# Side-chain swaps in an antibody Fv against Ycf3

The target is photosystem I assembly protein Ycf3 from Microcystis aeruginosa.

Target sequence: MAYLNRGVLYYHQQQEPDLALSDYNQAININPREAQAYANRGVLYYYRQEREKAIRDLRQAAELFRQQGDAFYEEIMKVLRELGAV

Starting Fv, numbered sequentially along the heavy (H:) and light (L:) chains: VH: EVQLVESGGGLVQPGGSLRLSCVASGLTLSKYSMSWVRQAPGKGLEWVSAIHSSGDLTYYSDSVKGRFTISRDSSMNTLYLQMDSLRVEDTAVYFCARNYYSYSRRRVGGSRGLDYWGQGTLVTVSS VL: QSVVTQPPSVSAAPGQKVTISCSGGSFSLKYSSVSWYQQLPGTAPKLLIYDDNKRPSGIPDRFSGSKSGTSATLDITGLQTGDEADYYCGTTRFIFPIWVFGGGTKLTVL

This is the structural model for those sequences.
């Protein structure tokens, strides 16, 4: 039996880390208090194994989510604990 | 054509060990993060473990941490799950699945999914 | 205790529409991508919807996903008897590929 849907995600597996970094940097430049842009840049740095840059951005995201009263603060704090950064 | 084929399941007594294998064809395993997901009889899906495409980062559910070890052999294009200290509650069909990941402008943590699954291998832990 | 919640079952007649919900409760889906999986009896799960609302090639457009606020939905129109299956939503815990699945929804086509 053929896998009729098995090729679908090949075209969606493109990884554009430099474009993603540029987009996050621009989002931060436009709104330096946008917590998700820091969180996303932190995730990008984590997967690129740039641990210290990841932690820096995740801490900034956590502080911004905390200031906004957003419960996502707790999810970021769990990650920071797993990384040994709190 | 992408295929993931699990093997290594069987009947084992509590406290025993098994090693599961997942052989990939039609994709290069080391380019992707991979997961093990299990399903106990009559139950839902439970994520078990994952390995990042780098091979350096591994993740485990609390229910298996310290007992199971995920690994891979890039030359054999094979993912492994070493299961030690097996318990009756580990009885399940074990699937390997590919994690896709792409960067996202809007989503924290990127866009993710389990887009290819094997057919599963049954592990039965019983006295 | 983040739990992703689905109704345990839904049913409808052939040709009708069903909606299956997926709610994170205290675990917010606001920032996460949601995927949906179909598991036909005796088979492995299959990716049905990714990135909240996108279909892999080969999935008919009568399957659609959406996300609003803290919940996600899978809509299935034009129900067929072959659609009888268990349906799962899934997401990851933020940065790590640590998957959380809903408890599954059994669809019965009457």

All structures and binding changes here are computed predictions, not observations.

## The CDR-H3 loop

There is reason to expect that H:V108→Y with H:G109→V makes binding far weaker than in the starting design, the initial reference. H:V108 rests against Q36, A39 and F72 of the target, whose residues carry no prefix, and the H:G109 backbone hydrogen-bonds to N40. The variant cannot be placed reliably. Both swaps add bulk, so crowding is plausible, but neither can be blamed alone.

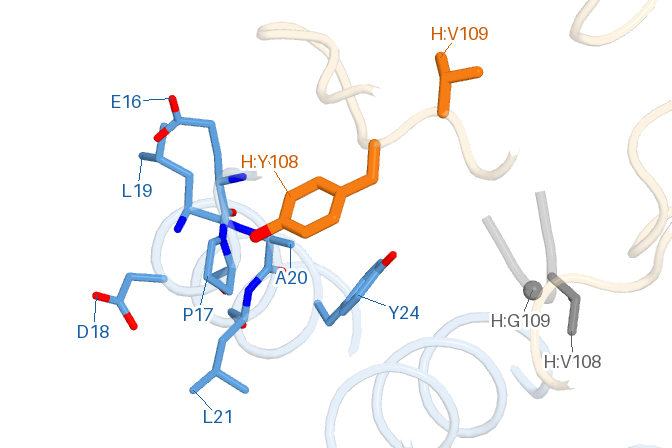
H:V108→Y and H:G109→V are overlaid on the earlier pose near target P17, A20 and Y24, with old side chains gray, new ones orange and the target blue. Only one of the repeated predictions is pictured each time, with dashes for its possible hydrogen bonds; some don't hold up in repeat predictions, and the text doesn't count them.

Carrying H:R98→K and H:Y100→A, the modelled complex appears less stable than the reference. H:R98 grazes Y10, and H:Y100 grazes L9 and Q13. Neither replacement holds a contact, and the binder shifts. Even light contacts may help to seat the loop, so the reference stays.

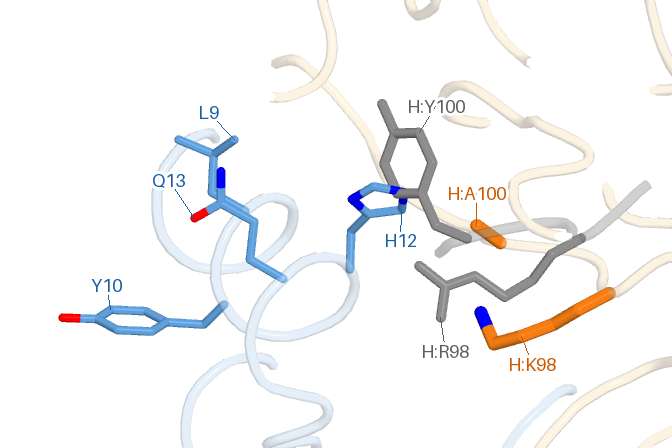
H:R98→K and H:Y100→A are shown with target L9, Y10, H12 and Q13.

With H:R107→Y, predicted binding goes up, and this variant becomes the reference. The arginine's backbone hydrogen-bonds to N40, whereas the tyrosine only brushes Q36 and N40. However, H:R105 and H:R106 gain backbone hydrogen bonds to Q36. The benefit therefore seems to come from how the loop settles, more than from the ring's own contacts.

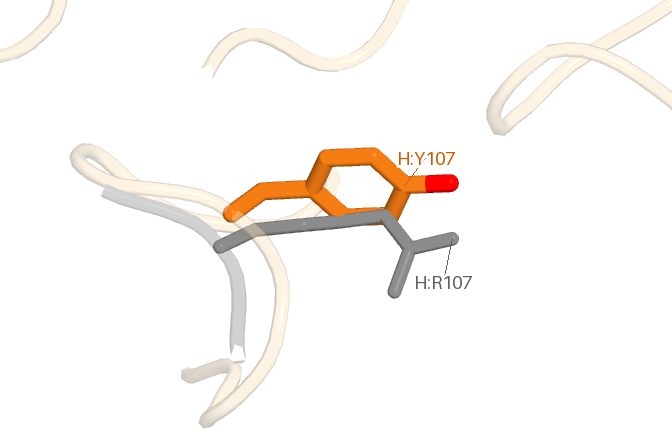
H:R107→Y is shown, with no target residue close enough to draw.

## Around target L44 and Y47

Expect H:R112→W with L:S28→M to weaken binding greatly. H:R112 in CDR-H3 hydrogen-bonds to Y47, while L:S28 in CDR-L1 has no lasting contact. No dependable pose emerges, and the pair is dropped. A rigid ring may be unable to reproduce the reach of arginine's flexible, polar side chain.

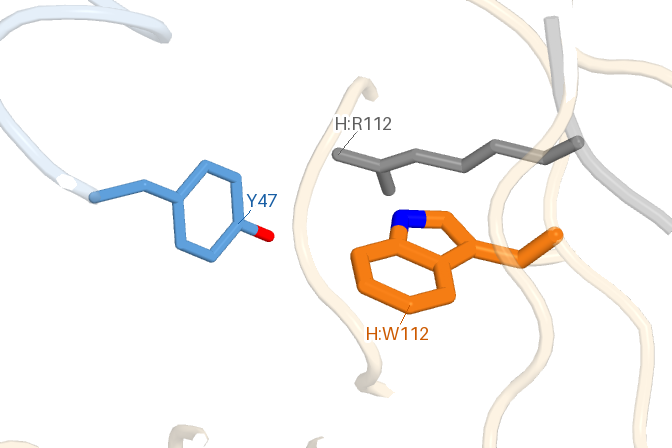
H:R112→W is shown beside target Y47.

Carrying H:Y103→I and H:R112→Y, the complex is predicted to be far less stable than the reference. H:Y103 in CDR-H3 lies across Q15, P17, A20 and L44, a mostly nonpolar surface suited to a broad ring. Again the pose is uncertain, and neither swap is kept. This trial and the previous one both put an aromatic at H:112, which casts suspicion on that choice without isolating it.

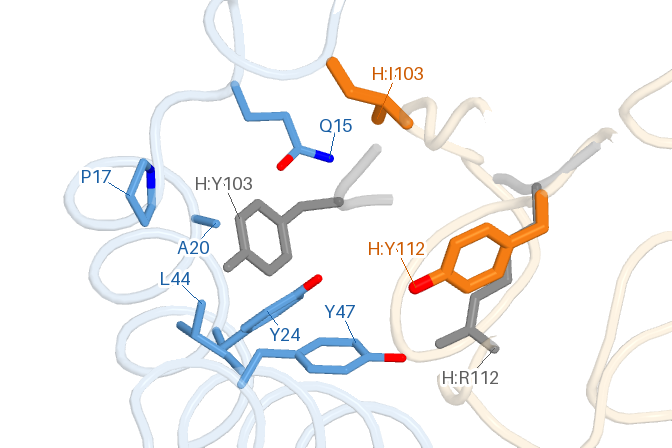
H:Y103→I and H:R112→Y are overlaid on the earlier pose with target P17, A20, L44 and Y47.

## The heavy-chain loops near target Y10 to Q14

For H:S53→D with H:R105→S, predicted binding stays about level, leaving the reference unchanged. In CDR-H2, the aspartate skims Q14 where serine had no stable contact. H:105 gives up its packing and salt bridge with D23, keeps its backbone bond to Q36 and now leans on Y10. As the pose moves, H:Y103 meets Q14 and L:D51 hydrogen-bonds to Y11, perhaps offsetting the loss.

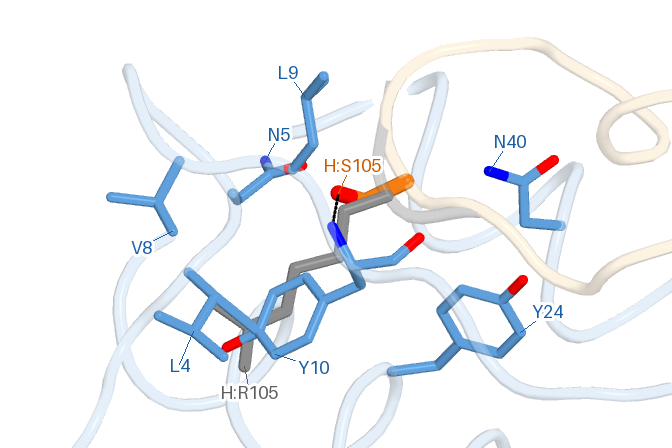
H:R105→S is shown with target L9, Y10, Y24 and N40.

H:S53→F is expected to make binding neither stronger nor weaker, and is not kept. Like serine, phenylalanine finds no consistent partner, so its hydrophobic surface apparently goes unused. H:Y103 loses touch with P17 and L44, and H:R105 stops packing against D23. The contacts do not explain why this costs so little.

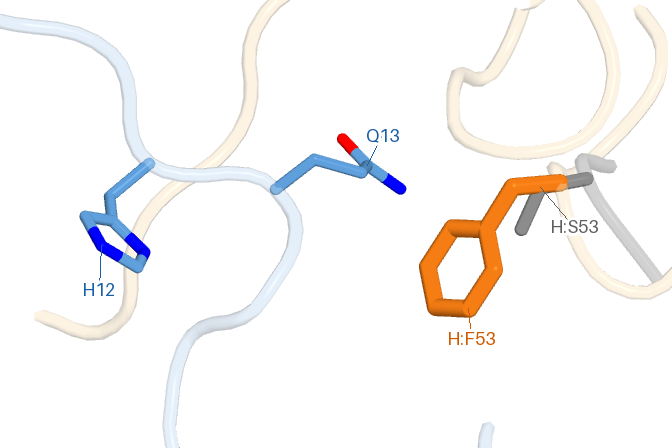
H:S53→F is shown near target H12 and Q13.

With H:Y32→W and H:G109→S, the modelled complex looks less stable than the reference. H:Y32 in CDR-H1 sits against Y11, but tryptophan only grazes Q14. Serine loses the glycine's light touch on N40 and V43. The binder shifts, bringing L:F27 against A71 and F72, and the pair is discarded. As with valine earlier, a side chain at H:109 may hinder the loop's close approach, though neither swap is tested alone.

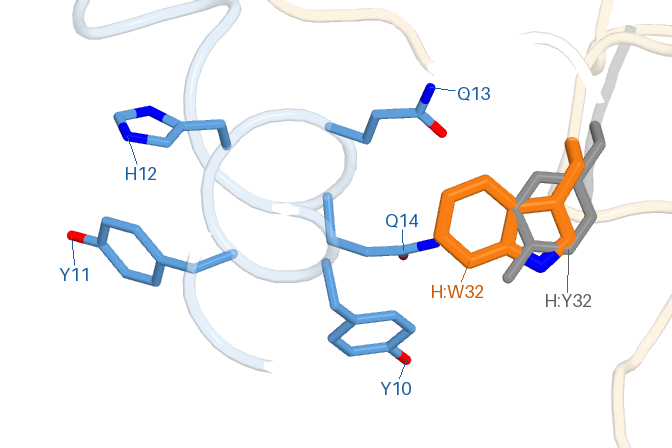
H:Y32→W is shown with target Y10, Y11 and Q14.

## CDR-H3 and CDR-L3 along the Q36 to Y47 helix

For H:V108→I with L:F96→G, predicted binding rises, and both swaps enter the reference. Isoleucine keeps valine's contacts with Q36, A39 and F72 and also reaches F65, suggesting room for a modest extension, if perhaps not for tyrosine. In CDR-L3, glycine trades the ring's packing against Y46 and V79 for a backbone hydrogen bond to Y47. L:R93 gains a salt bridge to E82, while H:L57 leaves Y46. The credit cannot be divided between the swaps.

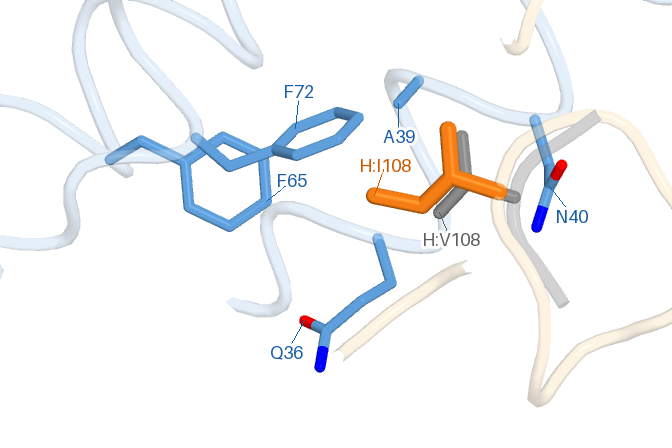
H:V108→I is shown among target Q36, A39, F65 and F72.

There is reason to expect much weaker binding from H:K31→S with H:G110→Y. H:K31 in CDR-H1 has no persistent contact, and H:G110 just reaches N40. The variant has no trustworthy pose and is set aside. Glycine permits tight turns and takes little space, so the tyrosine is the likelier culprit.

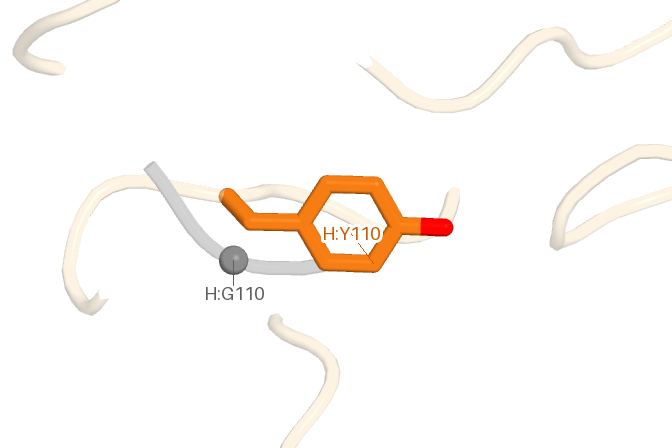
H:G110→Y is overlaid on the earlier pose, with no target residue close enough to draw.

## The start of CDR-H3 and target H12 to Q15

Carrying H:Y100→L alone, the complex is predicted to be far less stable than the reference, which stands. The tyrosine rests on the target's H12, whereas leucine holds no contact. The pose changes, and H:R112 loses its hydrogen bond to Y47. Together with the earlier alanine, this suggests that tyrosine helps position the loop in a way smaller aliphatic groups cannot.

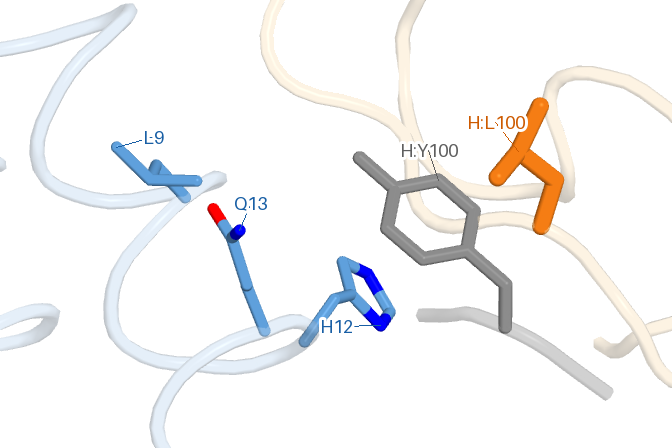
H:Y100→L is shown with target L9, H12 and Q13.

With H:Y32→F and H:Y101→L, predicted binding stays roughly put, and neither is carried forward. H:32 now lacks a regular contact with either ring. Leucine preserves the packing of H:101 against Y47 and adds a backbone hydrogen bond to Q14, while H:Y100 parts from H12. An aromatic at H:101 thus seems dispensable.

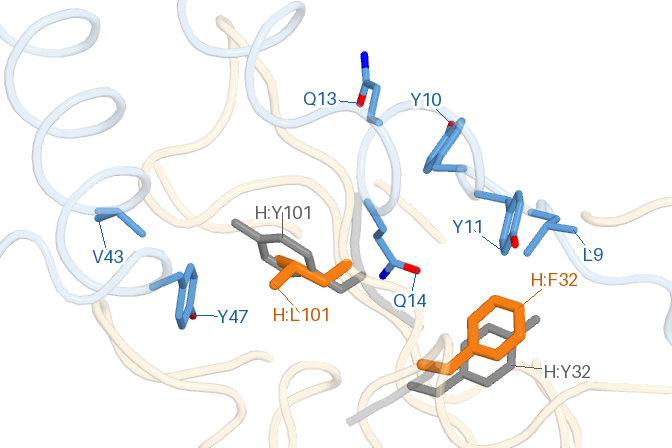
H:Y32→F and H:Y101→L are shown with target Y11, Q14 and Y47.

H:S53→E with H:Y101→I is expected to strengthen binding, making this the new reference. Glutamate brushes Q15 where serine had no firm partner, and H:101 moves its packing from Y47 to Q15. Meanwhile, H:Y100 leaves H12 and H:S104 loses a backbone bond to N40. A better fit around Q15 is possible, but the contacts do not clearly explain the gain or assign it to either swap.

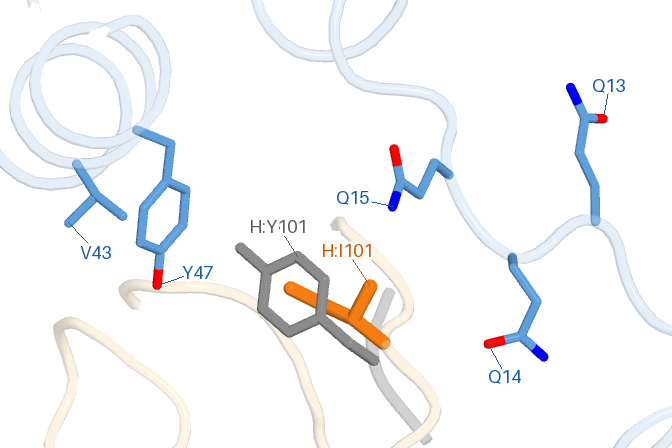
H:Y101→I is shown with target Q14, Q15 and Y47.

## The patches at target D70 and A20

Carrying L:S26→K and L:K30→G, the modelled complex appears far less stable than the reference. In CDR-L1, L:S26 skims E75 and L:K30 forms a salt bridge with D70. The variant cannot be positioned with confidence and is not kept. Glycine removes that charge pair and may loosen the loop, and a lysine at L:26 apparently cannot compensate.

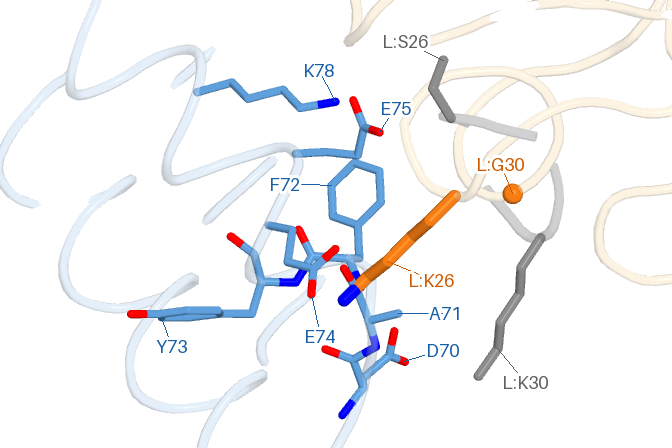
L:S26→K and L:K30→G are overlaid on the earlier pose near target D70, E75 and K78.

For H:Y103→G with H:Y116→F, predicted binding falls sharply, so the reference holds. Glycine gives up the ring's cover of P17, A20 and L44, making a backbone-to-backbone hydrogen bond with Y11 instead. The binder shifts, and H:S104 loses its backbone bond to Y24. H:116, at the end of CDR-H3, has no sustained contact either way. The missing ring is the probable cause, consistent with the earlier isoleucine variant.

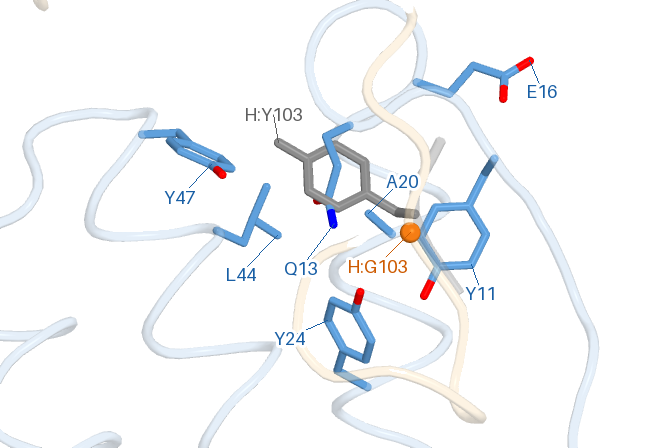
H:Y103→G is shown with target Y11, A20, Y24 and L44.

## The resulting interface

The best design carries H:S53→E, H:Y101→I, H:R107→Y, H:V108→I and L:F96→G. It has a confident modelled interface and is predicted to bind far better than the start.

Its sequence: VH: EVQLVESGGGLVQPGGSLRLSCVASGLTLSKYSMSWVRQAPGKGLEWVSAIHESGDLTYYSDSVKGRFTISRDSSMNTLYLQMDSLRVEDTAVYFCARNYISYSRRYIGGSRGLDYWGQGTLVTVSS VL: QSVVTQPPSVSAAPGQKVTISCSGGSFSLKYSSVSWYQQLPGTAPKLLIYDDNKRPSGIPDRFSGSKSGTSATLDITGLQTGDEADYYCGTTRFIGPIWVFGGGTKLTVL

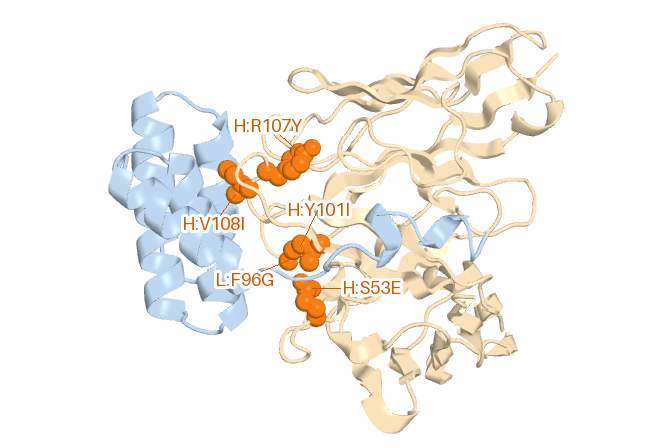
The whole complex is shown with the target pale blue, the binder pale orange and side chains that differ from the start as orange spheres.

The predictions favor nonpolar cover of the target's helices. That means tyrosine at H:103 over P17, A20 and L44, and a medium branched side chain at H:108 against A39, F65 and F72. L:Y31, L:F94 and L:I95, never swapped, extend this cover across F72, V43 and V79.

Polar contacts complete the fit. CDR-H3 backbone groups bond to Y24, Q36 and N40, and L:G96 bonds to Y47. Positive side chains at L:30 and L:93 pair with D70 and E82. H:53 and H:101 tolerate variety, with glutamate and isoleucine favored together.

The predictions argue against replacing H:Y100 with a smaller aliphatic residue. Less certainly, because these swaps come in pairs, they also disfavor shrinking H:Y103, adding side chains at H:G109 or H:G110, placing aromatics at H:108 or H:112, and removing the charge at L:30.